# Reading mutations in a minibinder against a Haladaptataceae protein

The target is a GAF and HTH_10 associated domain-containing protein from Haladaptataceae, and the sequence used here may be one domain of it. The site combines an exposed strand, neighbouring loops and several helices.

Target sequence: MTVIAEVTIPADELALAETFESVPGLVVELERMVVHPENRTMPYIWTVGQTGNDVEATLQDDPTTTAVTKLSELDGGSLYHIRWCRETQFTIEEILKVDPIIITGTGARQGWDFQIRFGDQKSISKLQENLNDRDVSVELKRLYAPEAPTVDGQFMLTPKQRIALTVALDAGYFDVPRKANLSELAEQLDITPQALSKRLRRAHKTMSRYVLTTGESGIERDKRRD

Starting binder, 94 residues: GEIYKAKMVELNKKGGVTFYVFEPFIDIEVVLDPKEGTLTLIVDDVKSDEKLPQKAEEVGENIIFYWKNPENPSEEIKVQIPKEWLEFVLEFSQ

The predicted pose of the binder on its target:
């Protein structure tokens, strides 16, 4: 049964830990390239929102890289080709051995977050076993069926939560000073103020949890690359 | 009664496991704590008093768990969780 997993690998067990320490707030995204038929590597990365010599020099000084070449610079980020050190390259090869479909890969100070589609759940256990044999931790964060809402793993809002937030935002409920109160919004939505308050609180809980544990830059980066 | 289907499972660093339903009009979560041996229902942020469901029924590849609705005890909440998901997360939650 096909399943999507969100897993985390610590940066100091995969790549770029020192770079993430040196450039606070840096987010790195894997470029989805299919032009490397003979190797099992992921050599293209985007630095999100960071440009210039400080990032390039930091990447070059990172012990997990042996060569760094800037390929392009765009508003909001740069594309690099990376030759990984031997240990990182071996870890990448072990990840790719289970034939995963990597949907996204995002690196930041908190670690590398992967969203991976597997043909079945046994491949996830095999990945974990392969990496644990090399002292690389794999933390499973979420597991869901492909029919679950496909937000880039950032927000899992229900349709009613999304509607409530949209109406509240458009009416100025969150403005200072407030342009609409809870009772007015509840009447517009044909629900009680108590039901609306619960709905908004749960939506904020979901968004806050995700933002504080994973970050939002991947969604903005994907839209920019389209 | 409607049977609510778990659509996602999330593992936290303390070994706790949360199943999410994502329904449009009700917020349902089921929290599995392997260390305490509990399976707790949360409806609209109200936690069930019961540490285990009132019953569990195996239906095909799924298990349906039953609780009293903590917000309305005259109501019953049924949550369906895939057997494979339960087995899998117990392997990871150490």

All structures and outcomes here are computed predictions, plausible but unverified by experiment.

In the starting model, the binder's first strand pairs with target Lys141 and Leu143, its helix lies against target Ile124, Leu140 and Leu143, and its acidic loop residues face target Arg202 and Lys205. Each candidate is made from, and compared with, the best design so far, called the reference.

## Candidate 1: E10K and L11H

Is the E10K, L11H variant predicted to bind more tightly than the starting design?

Result: No, less tightly. Binder Glu10 forms a salt bridge with target Arg142, while binder Leu11 touches target Leu140 and pairs with the backbone of target Lys141. The variant cannot be placed reliably. Repulsion between lysine and arginine is a plausible cause, but the histidine may also contribute. Neither mutation is kept.

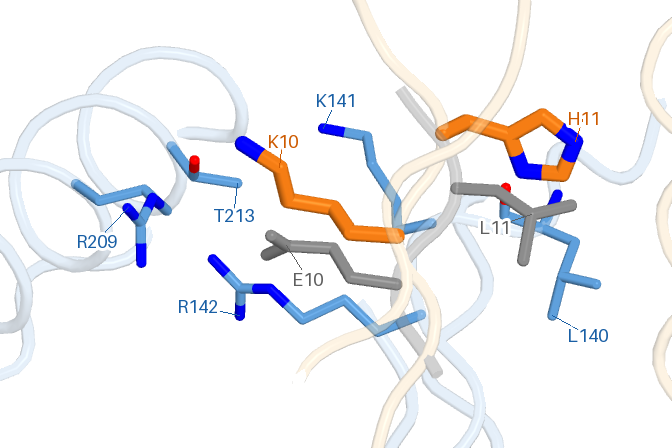
E10K and L11H near target Leu140, Lys141 and Arg142, with old side chains gray, new ones orange and target residues blue. Only one of the repeated predictions is pictured each time, with dashes for its possible hydrogen bonds; the description keeps to bonds found in a majority of the models.

## Candidate 2: D27V

Should D27V be considered a gain-of-binding variant in the model?

Result: No, predicted binding is neutral. Binder Asp27 forms a salt bridge with target Arg202, and valine keeps the contact without the charge. That bridge seems dispensable, perhaps because other acidic binder residues also reach the arginine. The reference stands.

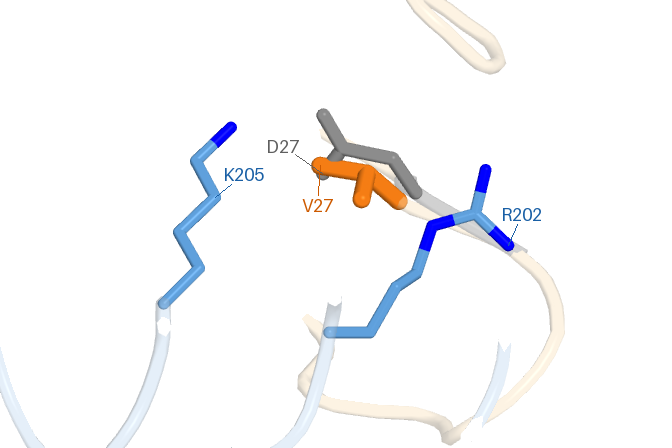
D27V beside target Arg202 and Lys205, with the old binder overlaid on the new pose.

## Candidate 3: V17W and E84D

What do V17W and E84D do to binding?

Result: They strengthen predicted binding. Binder Val17 has no lasting contact, whereas the larger tryptophan reaches target Leu140, and binder Leu11 shifts toward target Glu139 and Lys141. Binder Glu84 has a backbone hydrogen bond to target Gln121; aspartate also bonds to that residue and adds a salt bridge with target Lys122. Either nonpolar burial or charge pairing could explain the gain. Both mutations enter the reference.

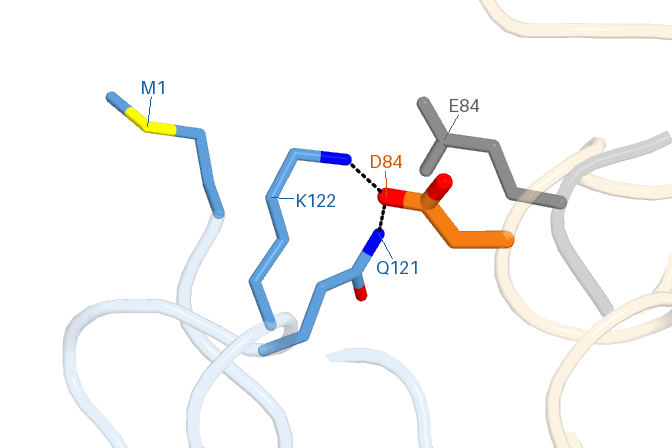
E84D beside target Met1, Gln121 and Lys122.

## Candidate 4: Q80R and W85M

With Q80R and W85M, is binding tightened or loosened?

Result: Greatly loosened, by the look of the model. Binder Trp85 lies against target Val3, Leu143, Tyr144 and Ala145. Methionine retains only target Leu143 from that group, though it gains a backbone hydrogen bond to target Gln121. Binder position 80 stays off the target in both forms, making the missing ring the likelier cause. Both mutations are dropped.

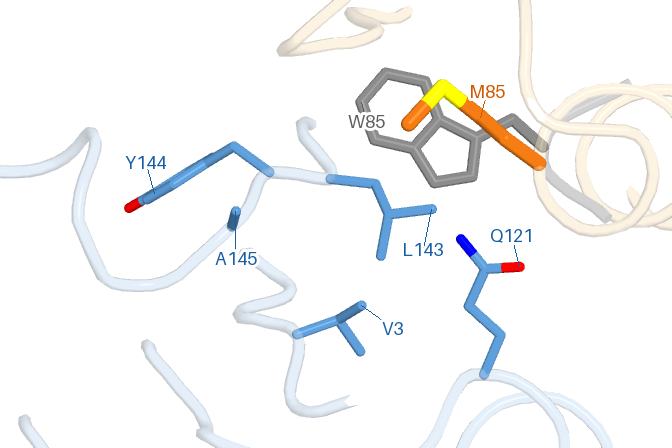
W85M among target Val3, Gln121, Leu143, Tyr144 and Ala145.

## Candidate 5: K7Y and E29L

Is the K7Y, E29L variant expected to bind more tightly than the reference?

Result: No, just as tightly. Replacing binder Lys7 with tyrosine trades contact with target Glu147 for Ala148 and preserves the backbone pairing with target Ala145. Neither glutamate nor leucine at binder position 29 engages the target steadily. The reference is unchanged.

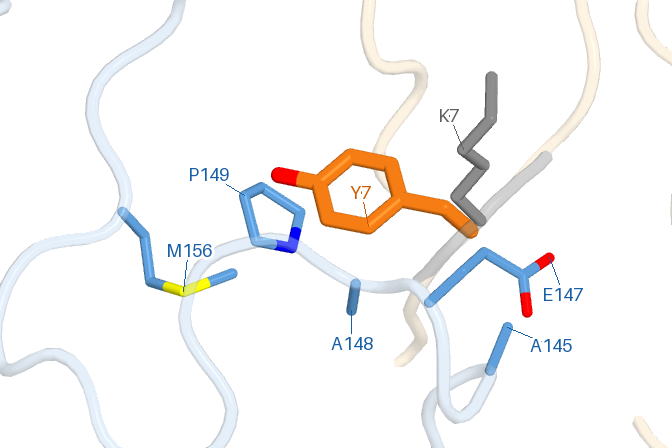
K7Y near target Ala145, Glu147 and Ala148.

## Candidate 6: F88T

Should F88T be considered a gain-of-binding variant?

Result: Yes, it is predicted to gain binding. Binder Phe88 rests against target Gln121, Ile124 and Leu143. Threonine still meets the leucine and now hydrogen-bonds to the glutamine. A small side chain with both a methyl and a hydroxyl may better suit this border between nonpolar and polar surface, although contacts also shift elsewhere. F88T is carried forward.

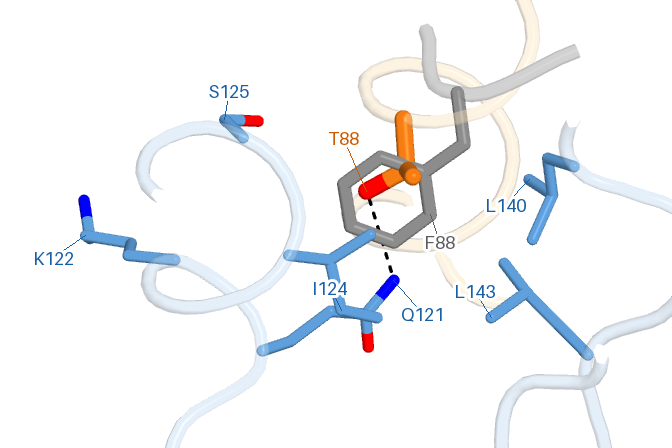
F88T among target Gln121, Ile124, Ser125 and Leu143.

## Candidate 7: V9R and Y20F

What do V9R and Y20F do to binding?

Result: They sharply weaken predicted binding. Binder Val9 sits against target Leu143 and pairs with its backbone, while binder Tyr20 hydrogen-bonds to target Arg209. The model finds no dependable arrangement for the variant. A long, charged arginine could disrupt the strand pairing, and phenylalanine lacks tyrosine's hydroxyl, but their effects cannot be separated. Neither is retained.

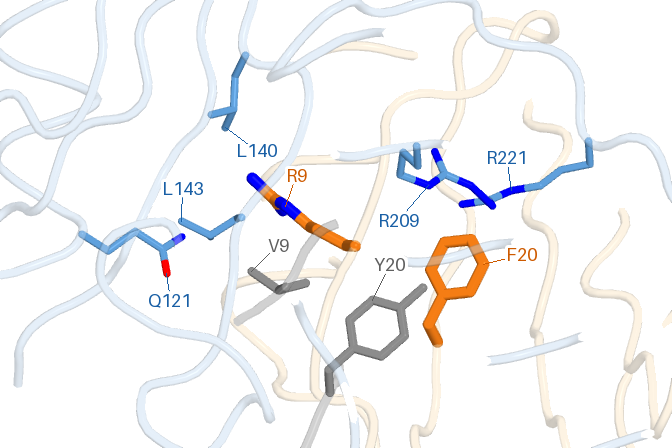
V9R and Y20F near target Leu140, Leu143 and Arg209.

## Candidate 8: K7Y and D27Q

With K7Y and D27Q, is modelled binding tightened or loosened?

Result: Seemingly neither. Binder Lys7 only grazes the target in this reference, whereas tyrosine settles against target Ala148, Pro149 and Met156. Binder position 27 stays marginal as glutamine. Elsewhere, binder Tyr20 loses its hydrogen bond to target Arg209, so gains and losses may cancel. The reference stays.

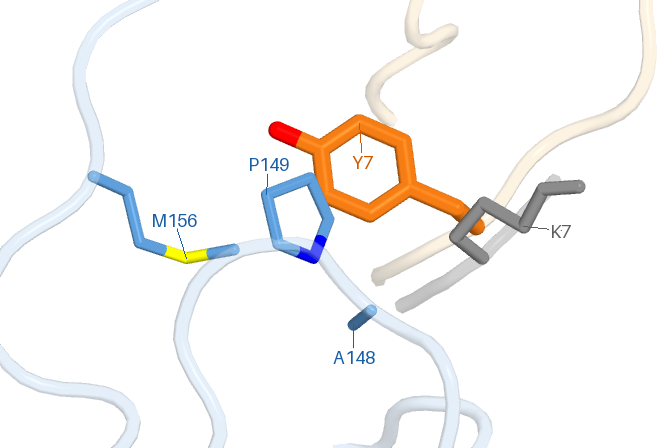
K7Y beside target Ala148, Pro149 and Met156.

## Candidate 9: V9E and F92V

Does the V9E, F92V variant bind more tightly than the reference in the model?

Result: No, far less tightly. Binder Val9 lies on target Leu143, and binder Phe92 spans target Ile124, Gln128, Val138 and Leu140. The variant has no trustworthy bound structure. Glutamate brings charge to a nonpolar contact and valine has less reach than phenylalanine, so either could be responsible. Both are discarded.

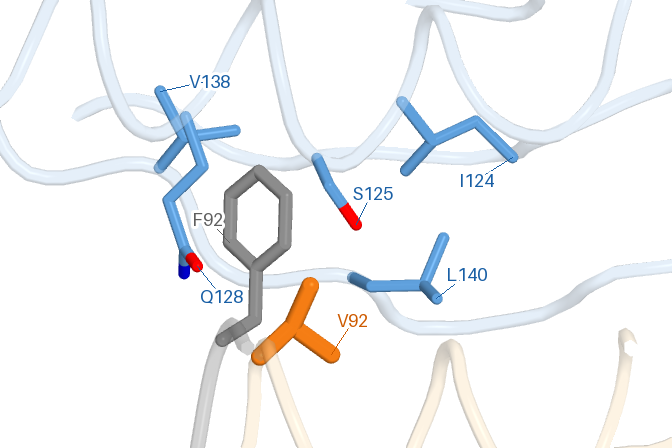
F92V among target Ile124, Gln128, Val138 and Leu140.

## Candidate 10: D45S and V89L

Should D45S with V89L count as a gain-of-binding variant?

Result: No, the computed effect is neutral. Binder Asp45 has no stable partner in this reference, and serine only brushes target Lys205. At binder position 89, valine and leucine alike skim target Leu140 and Leu143. Both positions appear peripheral here, and neither mutation is adopted.

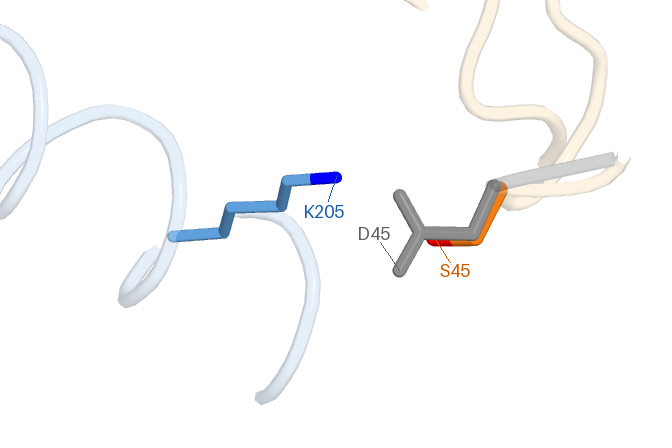
D45S near target Lys205, with the old binder overlaid on the new pose.

## Candidate 11: E23N

What does E23N do to binding?

Result: Nothing notable; predicted binding holds steady. Binder Glu23, in a loop, makes glancing contact with target Thr158, and asparagine is similarly tenuous against target Arg202. The charge apparently contributes little. The reference keeps its glutamate.

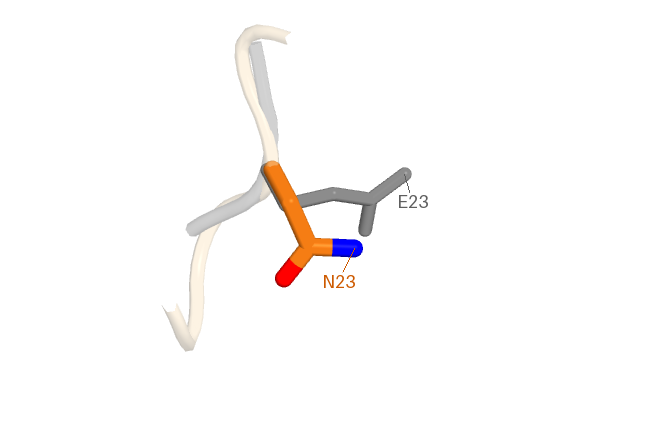
E23N with the old binder overlaid on the new pose and no target residue close enough to draw.

## Candidate 12: F25D and E91K

With F25D and E91K, is binding tightened or loosened?

Result: Tightened, according to the prediction. Binder Phe25 has no persistent contact, whereas Asp25 makes a backbone hydrogen bond to target Arg202. Binder Glu91 gives up a hydrogen bond to target Ser125, and the lysine only grazes target Ser125 and Gln128. Binder Trp85 also regains contact with target Leu143. An acidic loop plausibly suits the basic surface opposite, but neither mutation is tested alone. Both join the reference.

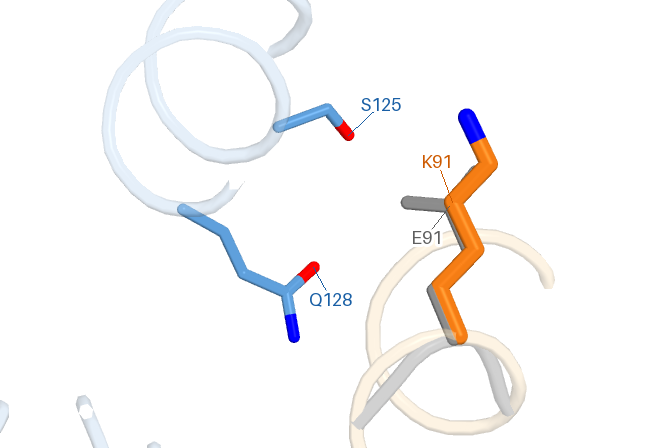
E91K near target Ser125 and Gln128, with the old binder overlaid on the new pose.

## Candidate 13: D44P and E61H

Is the D44P, E61H variant predicted to bind more tightly than the reference?

Result: No, about as tightly. Proline removes the salt bridge from binder Asp44 to target Arg202, and binder position 61 remains out of contact. Links from binder Asp25 and Glu29 to target Arg202 and Arg209 also lapse. The contacts do not explain why these losses cost so little. The reference stands.

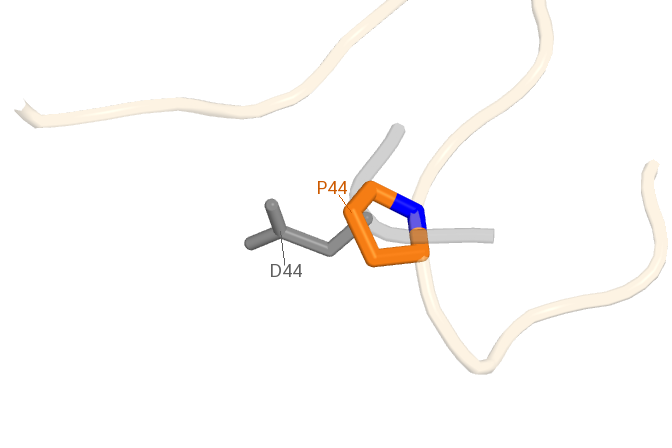
D44P with the old binder overlaid on the new pose and no target residue within drawing range.

## Candidate 14: K7L and K13R

Should K7L with K13R be considered a gain-of-binding variant?

Result: No, modelled binding is neutral. Leucine at binder position 7 keeps the backbone pairing with target Ala145 and adds contact with target Glu147 and Ala148. Binder Lys13 scarcely reaches target Glu216, while arginine forms a salt bridge with target Asp222. These additions may be too exposed to help, and neither mutation is kept.

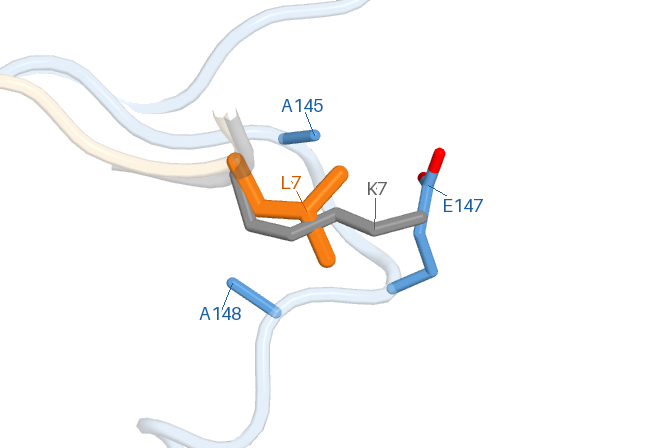
K7L beside target Ala145, Glu147 and Ala148.

## Candidate 15: E23N and I26A

What do E23N and I26A do to binding?

Result: Nothing notable; computed binding stays level. Binder position 23 loses its faint contact with target Thr158, and alanine at binder position 26 brushes target Arg202 much as isoleucine does. There seems little interface to lose at either position. The reference is unchanged.

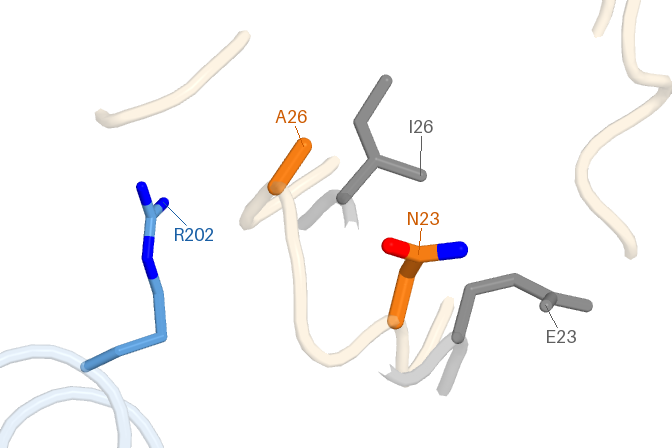
E23N and I26A near target Arg202.

## Candidate 16: E23D and E61D

With E23D and E61D, is predicted binding tightened or loosened?

Result: Apparently neither. Both mutations shorten a loop side chain while preserving its charge. Binder Asp23 still only skims target Thr158. Binder position 61, previously free, now meets target Met1 without evident benefit. Neither is carried forward.

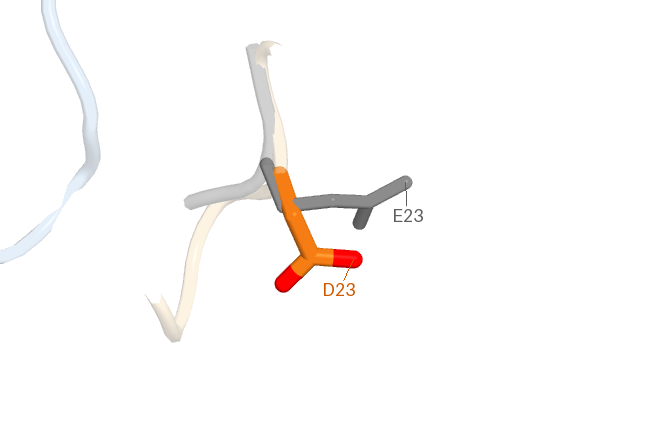
E23D with the old binder overlaid on the new pose and no target residue near enough to show.

## Candidate 17: D44W and W85Y

Is the D44W, W85Y variant expected to bind more tightly than the reference?

Result: No, less tightly. Tryptophan at binder position 44 loses the salt bridge with target Arg202. Binder Tyr85 keeps the contacts with target Leu143 and Tyr144, adds target Val3 and Gln121, and hydrogen-bonds to the backbone of target Ala145, so contacts alone do not explain the decline. Candidate 13 tolerates losing the same bridge, which casts suspicion on the smaller ring at binder position 85 or the new bulk at 44. Both mutations are dropped.

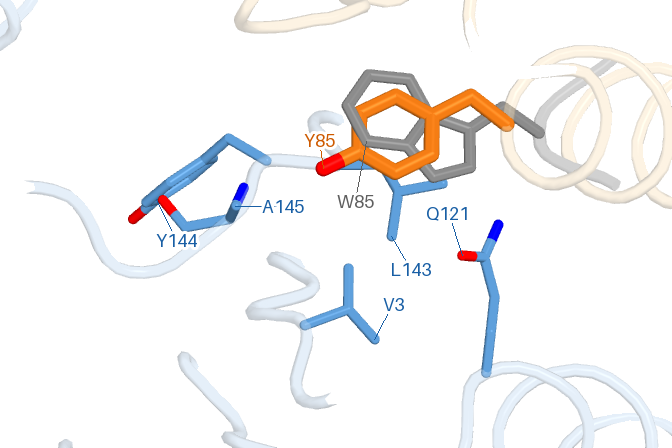
W85Y among target Val3, Gln121, Leu143, Tyr144 and Ala145.

## Candidate 18: F92S

Should F92S be considered a gain-of-binding variant?

Result: No, it is predicted to lose binding. Binder Phe92 covers target Ile124, Gln128, Val138 and Leu140. Serine hydrogen-bonds to the glutamine and still touches the leucine, but leaves the other two. The new bond apparently cannot repay the lost nonpolar burial, and phenylalanine stays.

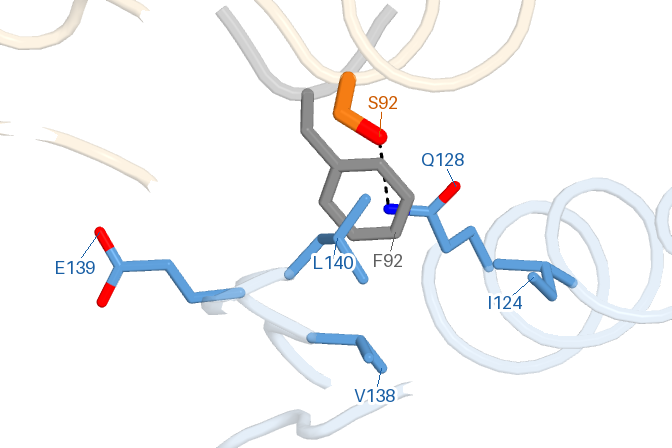
F92S among target Ile124, Gln128, Val138 and Leu140.

## The overall best design

Candidate 12 is the best design, carrying V17W, F25D, E84D, F88T and E91K. Its predicted binding is far better than that of the start, and its interface is modelled with confidence.

Final sequence: GEIYKAKMVELNKKGGWTFYVFEPDIDIEVVLDPKEGTLTLIVDDVKSDEKLPQKAEEVGENIIFYWKNPENPSEEIKVQIPKDWLETVLKFSQ

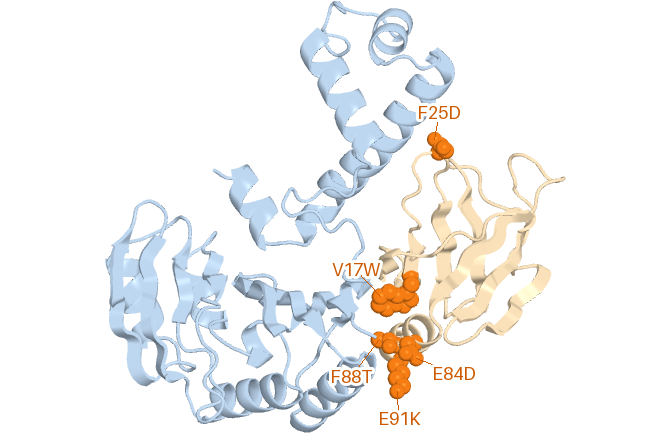
The final complex, with the target pale blue, the binder pale orange and side chains that differ from the start as orange spheres.

## What this target wants from a binder

The predictions favor a binder strand whose positions 7, 9 and 11 pair with the backbone of target Ala145, Leu143 and Lys141. Binder position 7 accepts varied side chains. The best design keeps nonpolar Val9 and Leu11, with acidic Glu10 facing target Arg142.

Beside that strand, they favor large aromatics: binder Trp85 against target Leu143 and Tyr144, and binder Phe92 over target Ile124, Val138 and Leu140. Binder position 88 does better with threonine, which bonds to target Gln121, than with phenylalanine. Binder Trp17 with Asp84, and Asp25 with Lys91, are supported only as pairs. Acidic binder residues complement target Arg202, Lys205 and Arg209, although individual salt bridges there appear expendable.

The predictions argue against a small polar side chain at binder position 92. On the evidence of paired mutations, they also discourage charge at binder position 9, lysine and histidine together at 10 and 11, and replacing the tryptophan at 85.